Interviewer: What is the target?

Designer: It is component II of a bacterial aminodeoxychorismate/anthranilate synthase.

Interviewer: The target's sequence is: MILIIDNYDSFTYNLVQLIGEFRDDILVKRNDKISLEEIESLEPEKIVISPGPGRPESAGISLKMVEVFSGKIPILGICLGHQTIAAALGAEIEKAPFLCHGKTSRIINTGKGILKDLGDFEAARYHSLIIKQDSLPDRFEITASTEDGLIMGIEDNAALLYGLQFHPESIMTSVGEKIMQNFLQVN

The starting design, a 66-residue minibinder, is: DRPELLRAYRRLMRHKLNEFVAKHGLAGVDSEEVLARFEAEYPDFLAEARAALGDEDFDKVLKGPQ

Predicted complex (target, then binder):
Amino acid sequence: MILIIDNYDSFTYNLVQLIGEFRDDILVKRNDKISLEEIESLEPEKIVISPGPGRPESAGISLKMVEVFSGKIPILGICLGHQTIAAALGAEIEKAPFLCHGKTSRIINTGKGILKDLGDFEAARYHSLIIKQDSLPDRFEITASTEDGLIMGIEDNAALLYGLQFHPESIMTSVGEKIMQNFLQVN
Amino acid sequence: DRPELLRAYRRLMRHKLNEFVAKHGLAGVDSEEVLARFEAEYPDFLAEARAALGDEDFDKVLKGPQ
Repeated sequence: MILIIDNYDSFTYNLVQLIGEFRDDILVKRNDKISLEEIESLEPEKIVISPGPGRPESAGISLKMVEVFSGKIPILGICLGHQTIAAALGAEIEKAPFLCHGKTSRIINTGKGILKDLGDFEAARYHSLIIKQDSLPDRFEITASTEDGLIMGIEDNAALLYGLQFHPESIMTSVGEKIMQNFLQVN
Repeated sequence: DRPELLRAYRRLMRHKLNEFVAKHGLAGVDSEEVLARFEAEYPDFLAEARAALGDEDFDKVLKGPQ
């Protein structure tokens, strides 16, 4: 079963449709409508943390969930979820140089992990916050960036943690299906 | 076949939801409100999808497993 933690995002059902192209066993829970005990009892195969408004500190259970389940259950974080994964492990979250609201950027990537077998691509961005690059713990590999060096992807494969600042669920991100397929194959 | 039909409707739903959010400026609106407004806007598409998928599979596509 794939558990989606919904941070009250506008695109949660786009994310459901994207995952649903590959899996029928999806459960969606709001970040304030599920406990750590409930997550443990559900025994999810994988967890996906949605985009959403605000900062990691105000995203309900999301920070604590990353801390508790790191290295136990594969976790993908998108936008706010990406920032939440980084923050849970000690990164700082700062204001982006400028607001992105439905714009696309070219994404340069390592072709590793959940970005394997991808060349450069365009991806949708909806964010005002980013990971402060100098604060990212060494455990994380930077797997994607904009051309001007903003972090767009992080990975700690030993801890089963995967983060994307851009939106794979957007139709403007043409490789979103491939990225999600790669994540769903993580063991 | 049935799995490919279901996958095709999920892709179509994703496109329509994305376009709907963009068309009406709904970024920042809660996903349940977005979905409720989407259902009200596209009754003919949803009726066609339900007819094609059947009630059980249609409910999965519209809301996902609860």

Where does it sit?

Designer: Against the target helix bearing Y13, N14, Q17 and E21, and the nearby loops holding S10 and I171. All structures and binding effects here are computed, not measured, and could be mistaken. Each trial edits the baseline, the best design so far.

Interviewer: Does E19R, in the binder's first helix, disrupt association with the target?

Designer: No, predicted association is unaffected. Glutamate only grazes the target's I171, whereas arginine rests against it. Binder residues N18 and S31 lose hydrogen bonds, perhaps offsetting that gain. The baseline stays.

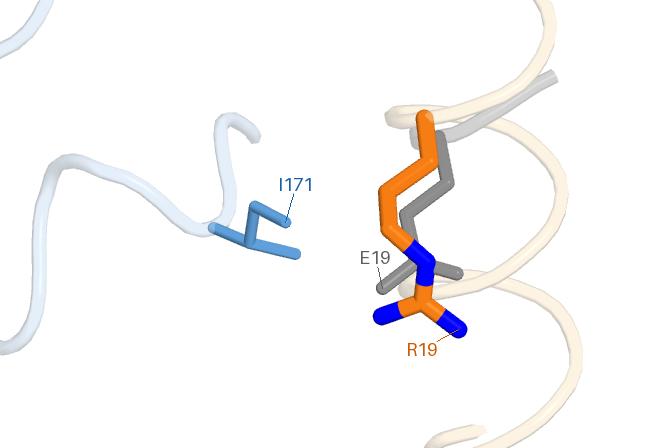
E19R beside target I171, with the old side chain gray, the new one orange and target residues blue. Each close-up shows one of several predicted models, with close polar atoms joined by dashes; the text follows the consensus of the predictions, so the two can differ.

Interviewer: Is binding lower or higher after Q66I, at the binder's C-terminus?

Designer: Neither; it is predicted to be essentially the same. Both side chains just brush the target's L27. Binder N18 gains a hydrogen bond to target S170, but the edit is not kept.

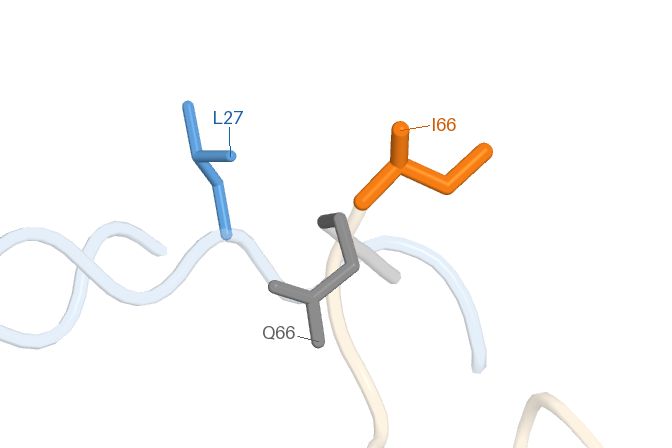
Q66I near target L27.

Interviewer: For Q66L, which way does binding move?

Designer: Neither way, in the prediction. Leucine makes no lasting contact with the target, and losing glutamine's faint touch on L27 seems to cost nothing. The baseline stands.

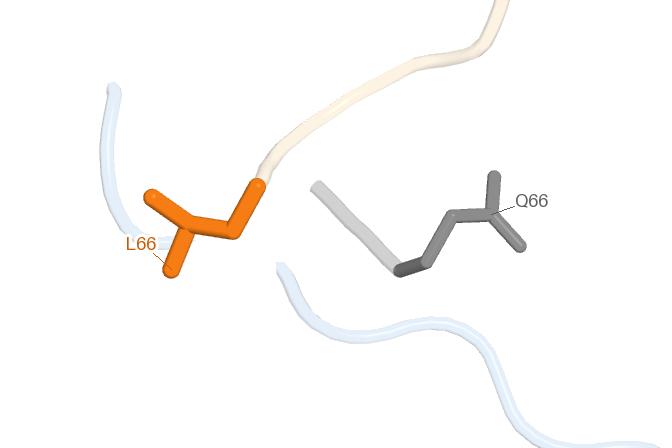
Q66L, with the old binder laid onto the new pose and no target residue close enough to draw.

Interviewer: Should I expect R14F, in the first helix, to leave binding intact or change it?

Designer: Expect it to stay intact. The arginine lies against target N14, Q17 and L18 and forms salt bridges with E21 and E177. Phenylalanine gives up the bridges and L18, but keeps N14 and Q17 and packs against E169 and I171. Its broad ring may compensate for the lost charge. The baseline keeps arginine.

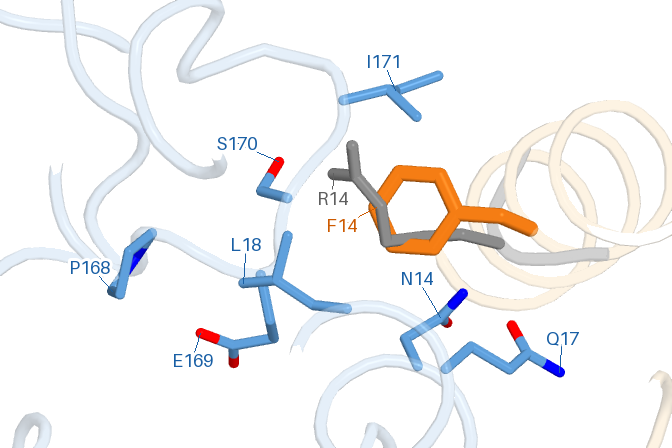
R14F among target N14, Q17, L18, E169 and I171.

Interviewer: Would the binder bind better or worse after R14N?

Designer: Worse, by the prediction. Asparagine hydrogen-bonds to the target's N14 but packs only against Q17, and the salt bridges go. Since phenylalanine manages without them, I infer that this position needs bulk more than charge. The edit is dropped.

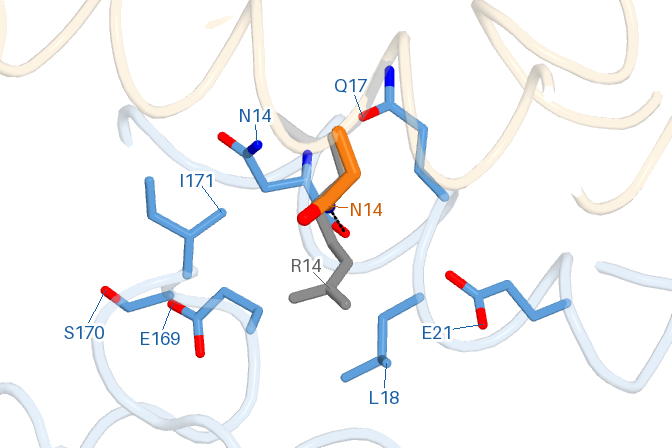
R14N with target N14, Q17, L18 and E21.

Interviewer: Does P65N, in the binder's tail, disrupt association?

Designer: No, association is predicted to be promoted. Proline simply leans on target D25 and I26. Asparagine stays against I26 and hydrogen-bonds to its backbone through both side chain and main chain. Proline lacks a backbone NH and a polar side chain, which plausibly explains the difference. This becomes the baseline.

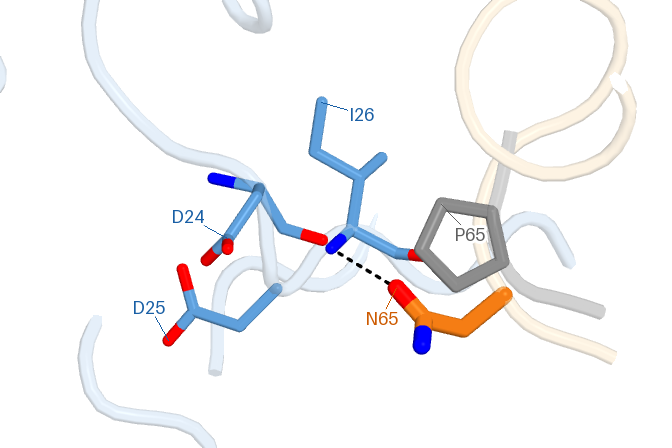
P65N alongside target D24, D25 and I26.

Interviewer: Is binding lower or higher after N18D, in the first helix?

Designer: Essentially the same, as modelled. Aspartate still touches target I171 but cannot donate asparagine's hydrogen bond to its backbone. That bond appears dispensable, though the baseline retains asparagine.

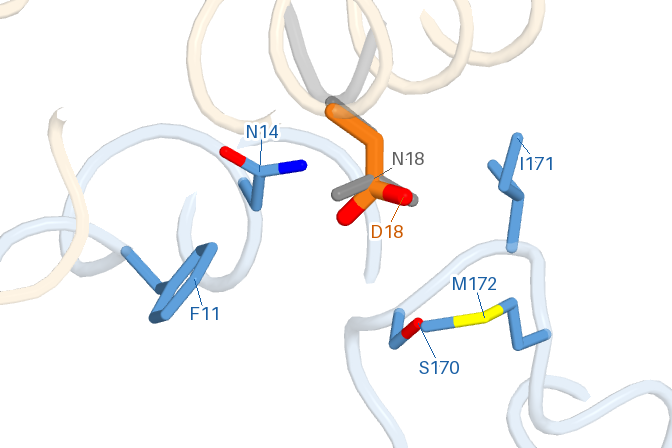
N18D near target N14, S170 and I171.

Interviewer: What direction does binding take with V34N, in the second helix?

Designer: Steeply downward, in the prediction. Valine packs against target S10, while the variant has no reliable docked position, so there are no new contacts to read. Possibly a polar amide unsettles the packing beside the binder loop that grips S10. Valine stays.

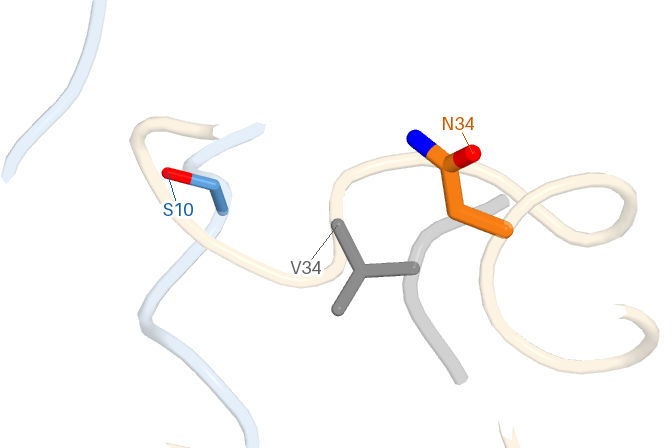
V34N by target S10, with the variant laid onto the earlier design's pose.

Interviewer: Should I expect R11S, in the first helix, to preserve binding or change it?

Designer: Expect it to be preserved. Serine hardly reaches target E21 and loses arginine's salt bridges to E21 and E177. The binder's R14, which also pairs with those acids, may make them redundant. The baseline is unchanged.

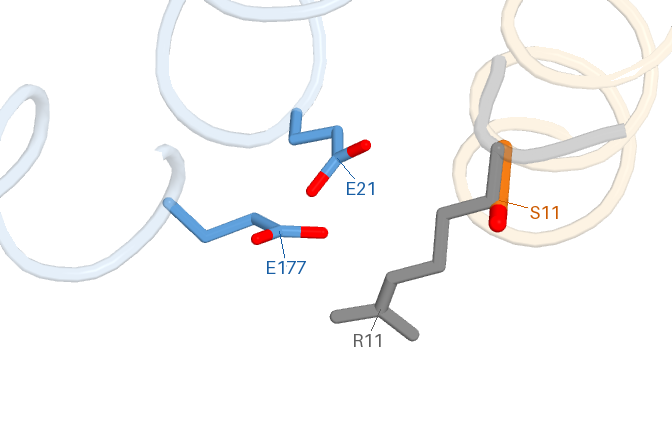
R11S facing target E21 and E177.

Interviewer: Would it bind better or worse after R7E, a turn earlier?

Designer: Far worse, the prediction says. Arginine rests on target E21, and with glutamate no trustworthy pose emerges. Losing a long, positive side chain beside that acid may be the cause, perhaps aggravated by repulsion. The edit is discarded.

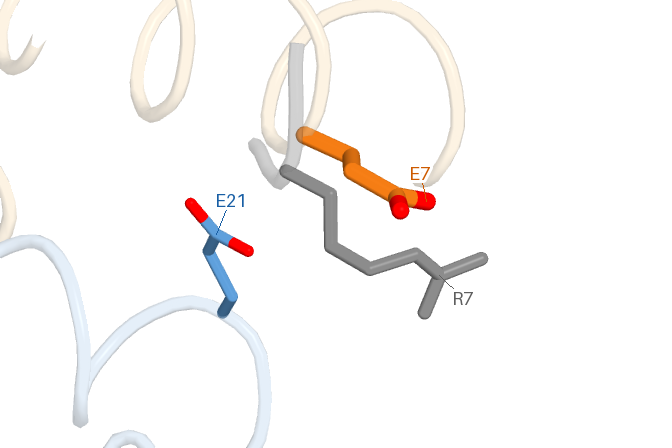
R7E near target E21.

Interviewer: Does A27V, in the loop after the first helix, disrupt association?

Designer: No, it promotes association in the model. Alanine touches only target Y126, while valine also reaches F11 and H101. Its two extra methyl groups likely fill space among those rings. It joins P65N in the baseline.

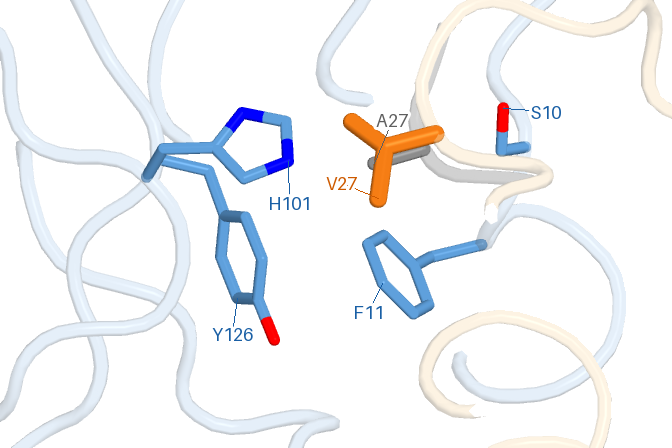
A27V among target S10, F11, H101 and Y126.

Interviewer: Is binding lower or higher after N65P?

Designer: Predicted binding is lower. Proline keeps contact with target I26 but loses the hydrogen bond between the backbones, and binder S31 loses its bonds to target D6 and R30. The reversal supports the value of backbone pairing here, and asparagine stays.

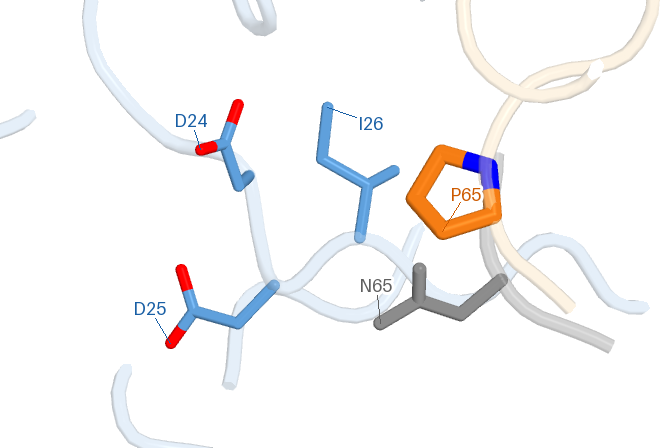
N65P alongside target D24, D25 and I26.

Interviewer: On this baseline, which way does E19R move binding?

Designer: No directional change is predicted. Arginine again settles against target I171, which glutamate scarcely meets. That extra contact seems worth little, and the edit is not adopted.

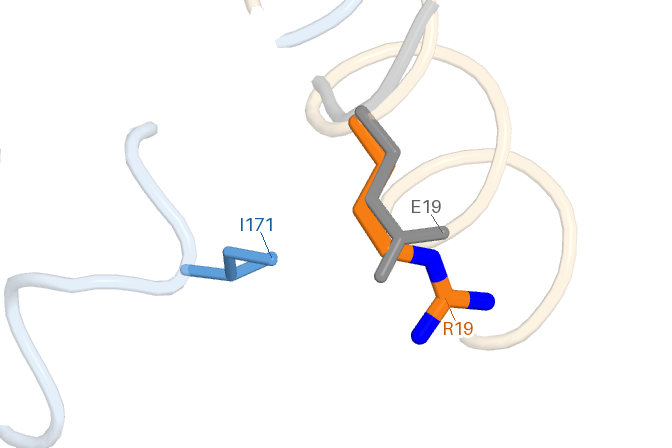
E19R next to target I171.

Interviewer: Should I expect R10Y, in the first helix, to leave binding intact or change it?

Designer: Expect a change for the better. Tyrosine loses arginine's hydrogen bond to target Q17 but still covers Q17, G20 and E21. Glycine leaves a flat patch on a helix, which may suit a ring. Binder R14, L17 and N18 also gain contacts with target Q17 or N14, suggesting a snugger fit. This is the new baseline.

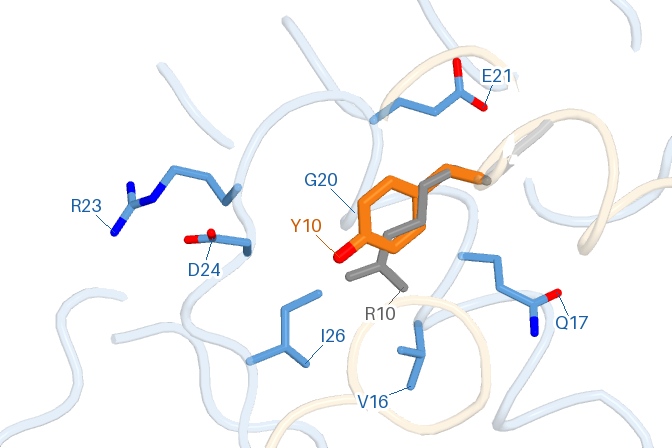
R10Y over target Q17, G20 and E21.

Interviewer: Would binding be better or worse after L17K, further along that helix?

Designer: Much worse, as computed. Leucine packs against target Y13 and N14, which lysine only skims, and binder N18 loses its hold on N14 too. A charged, flexible chain probably cannot replace this hydrophobic contact. The tail's new contacts do not make up for it, so leucine stays.

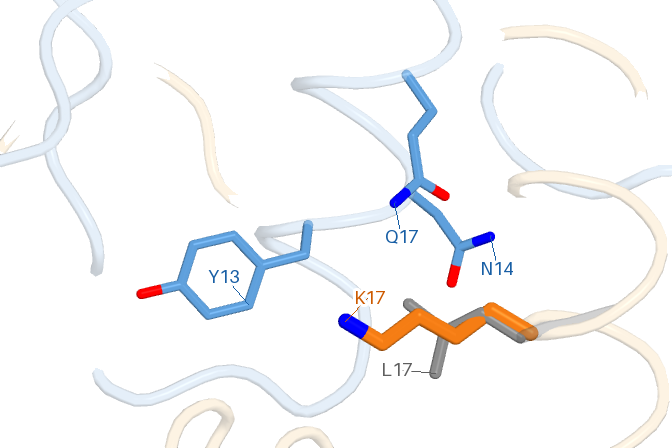
L17K by target Y13, N14 and Q17.

Interviewer: Does R7Y disrupt association?

Designer: Yes, the predicted disruption is severe. Tyrosine leaves target E21 for Q17 and G20, and binder V29 loses its backbone pairing with target S10. Tyrosine is neutral, so repulsion alone cannot explain both substitutions here; arginine's fit against E21 seems to matter. It remains in the baseline.

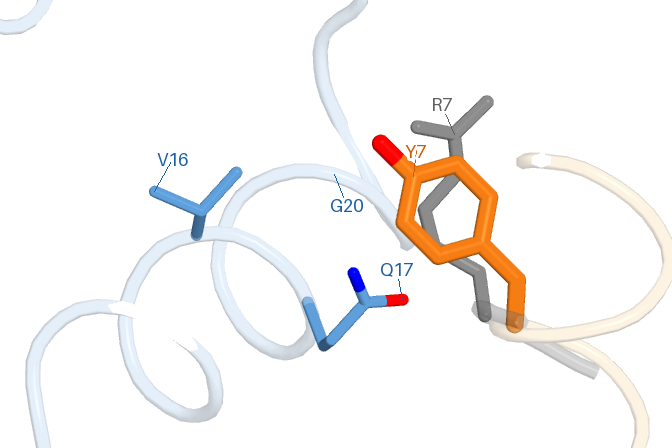
R7Y near target V16, Q17 and G20, with the old binder laid onto the new pose.

Interviewer: Is binding lower or higher after Q66E?

Designer: Neither, in the prediction. Glutamate, like glutamine, makes only glancing contact with target L27, so the added charge probably has little to act on. The baseline holds.

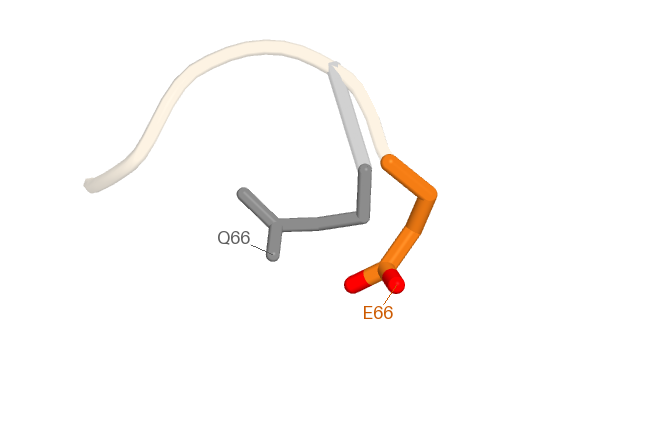
Q66E, with no target residue near enough to draw.

Interviewer: Which design is best overall?

Designer: The one combining P65N, A27V and R10Y. It is predicted to bind far better than the start, with a confidently modelled interface.

Its sequence is: DRPELLRAYYRLMRHKLNEFVAKHGLVGVDSEEVLARFEAEYPDFLAEARAALGDEDFDKVLKGNQ

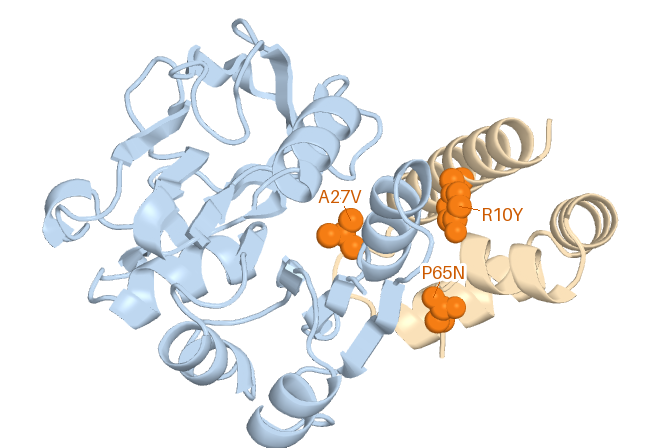
The final complex, with the target pale blue, the binder pale orange and the side chains that differ from the start as orange spheres.

Interviewer: What does this target want from a binder?

Designer: Along the target's helix, the predictions favor binder R7 against E21, tyrosine at position 10 over G20, a large side chain at 14, and leucine at 17 against Y13 and N14. They favor valine at 27 among the target's F11, H101 and Y126, valine at 34 against S10, and asparagine at 65 pairing with the backbone of I26.

Binder positions 11, 18, 19 and 66 tolerate the substitutions tried, and a salt bridge is not always essential. The predictions argue against glutamate or tyrosine at 7, a short polar residue at 14, lysine at 17, asparagine at 34 and proline at 65.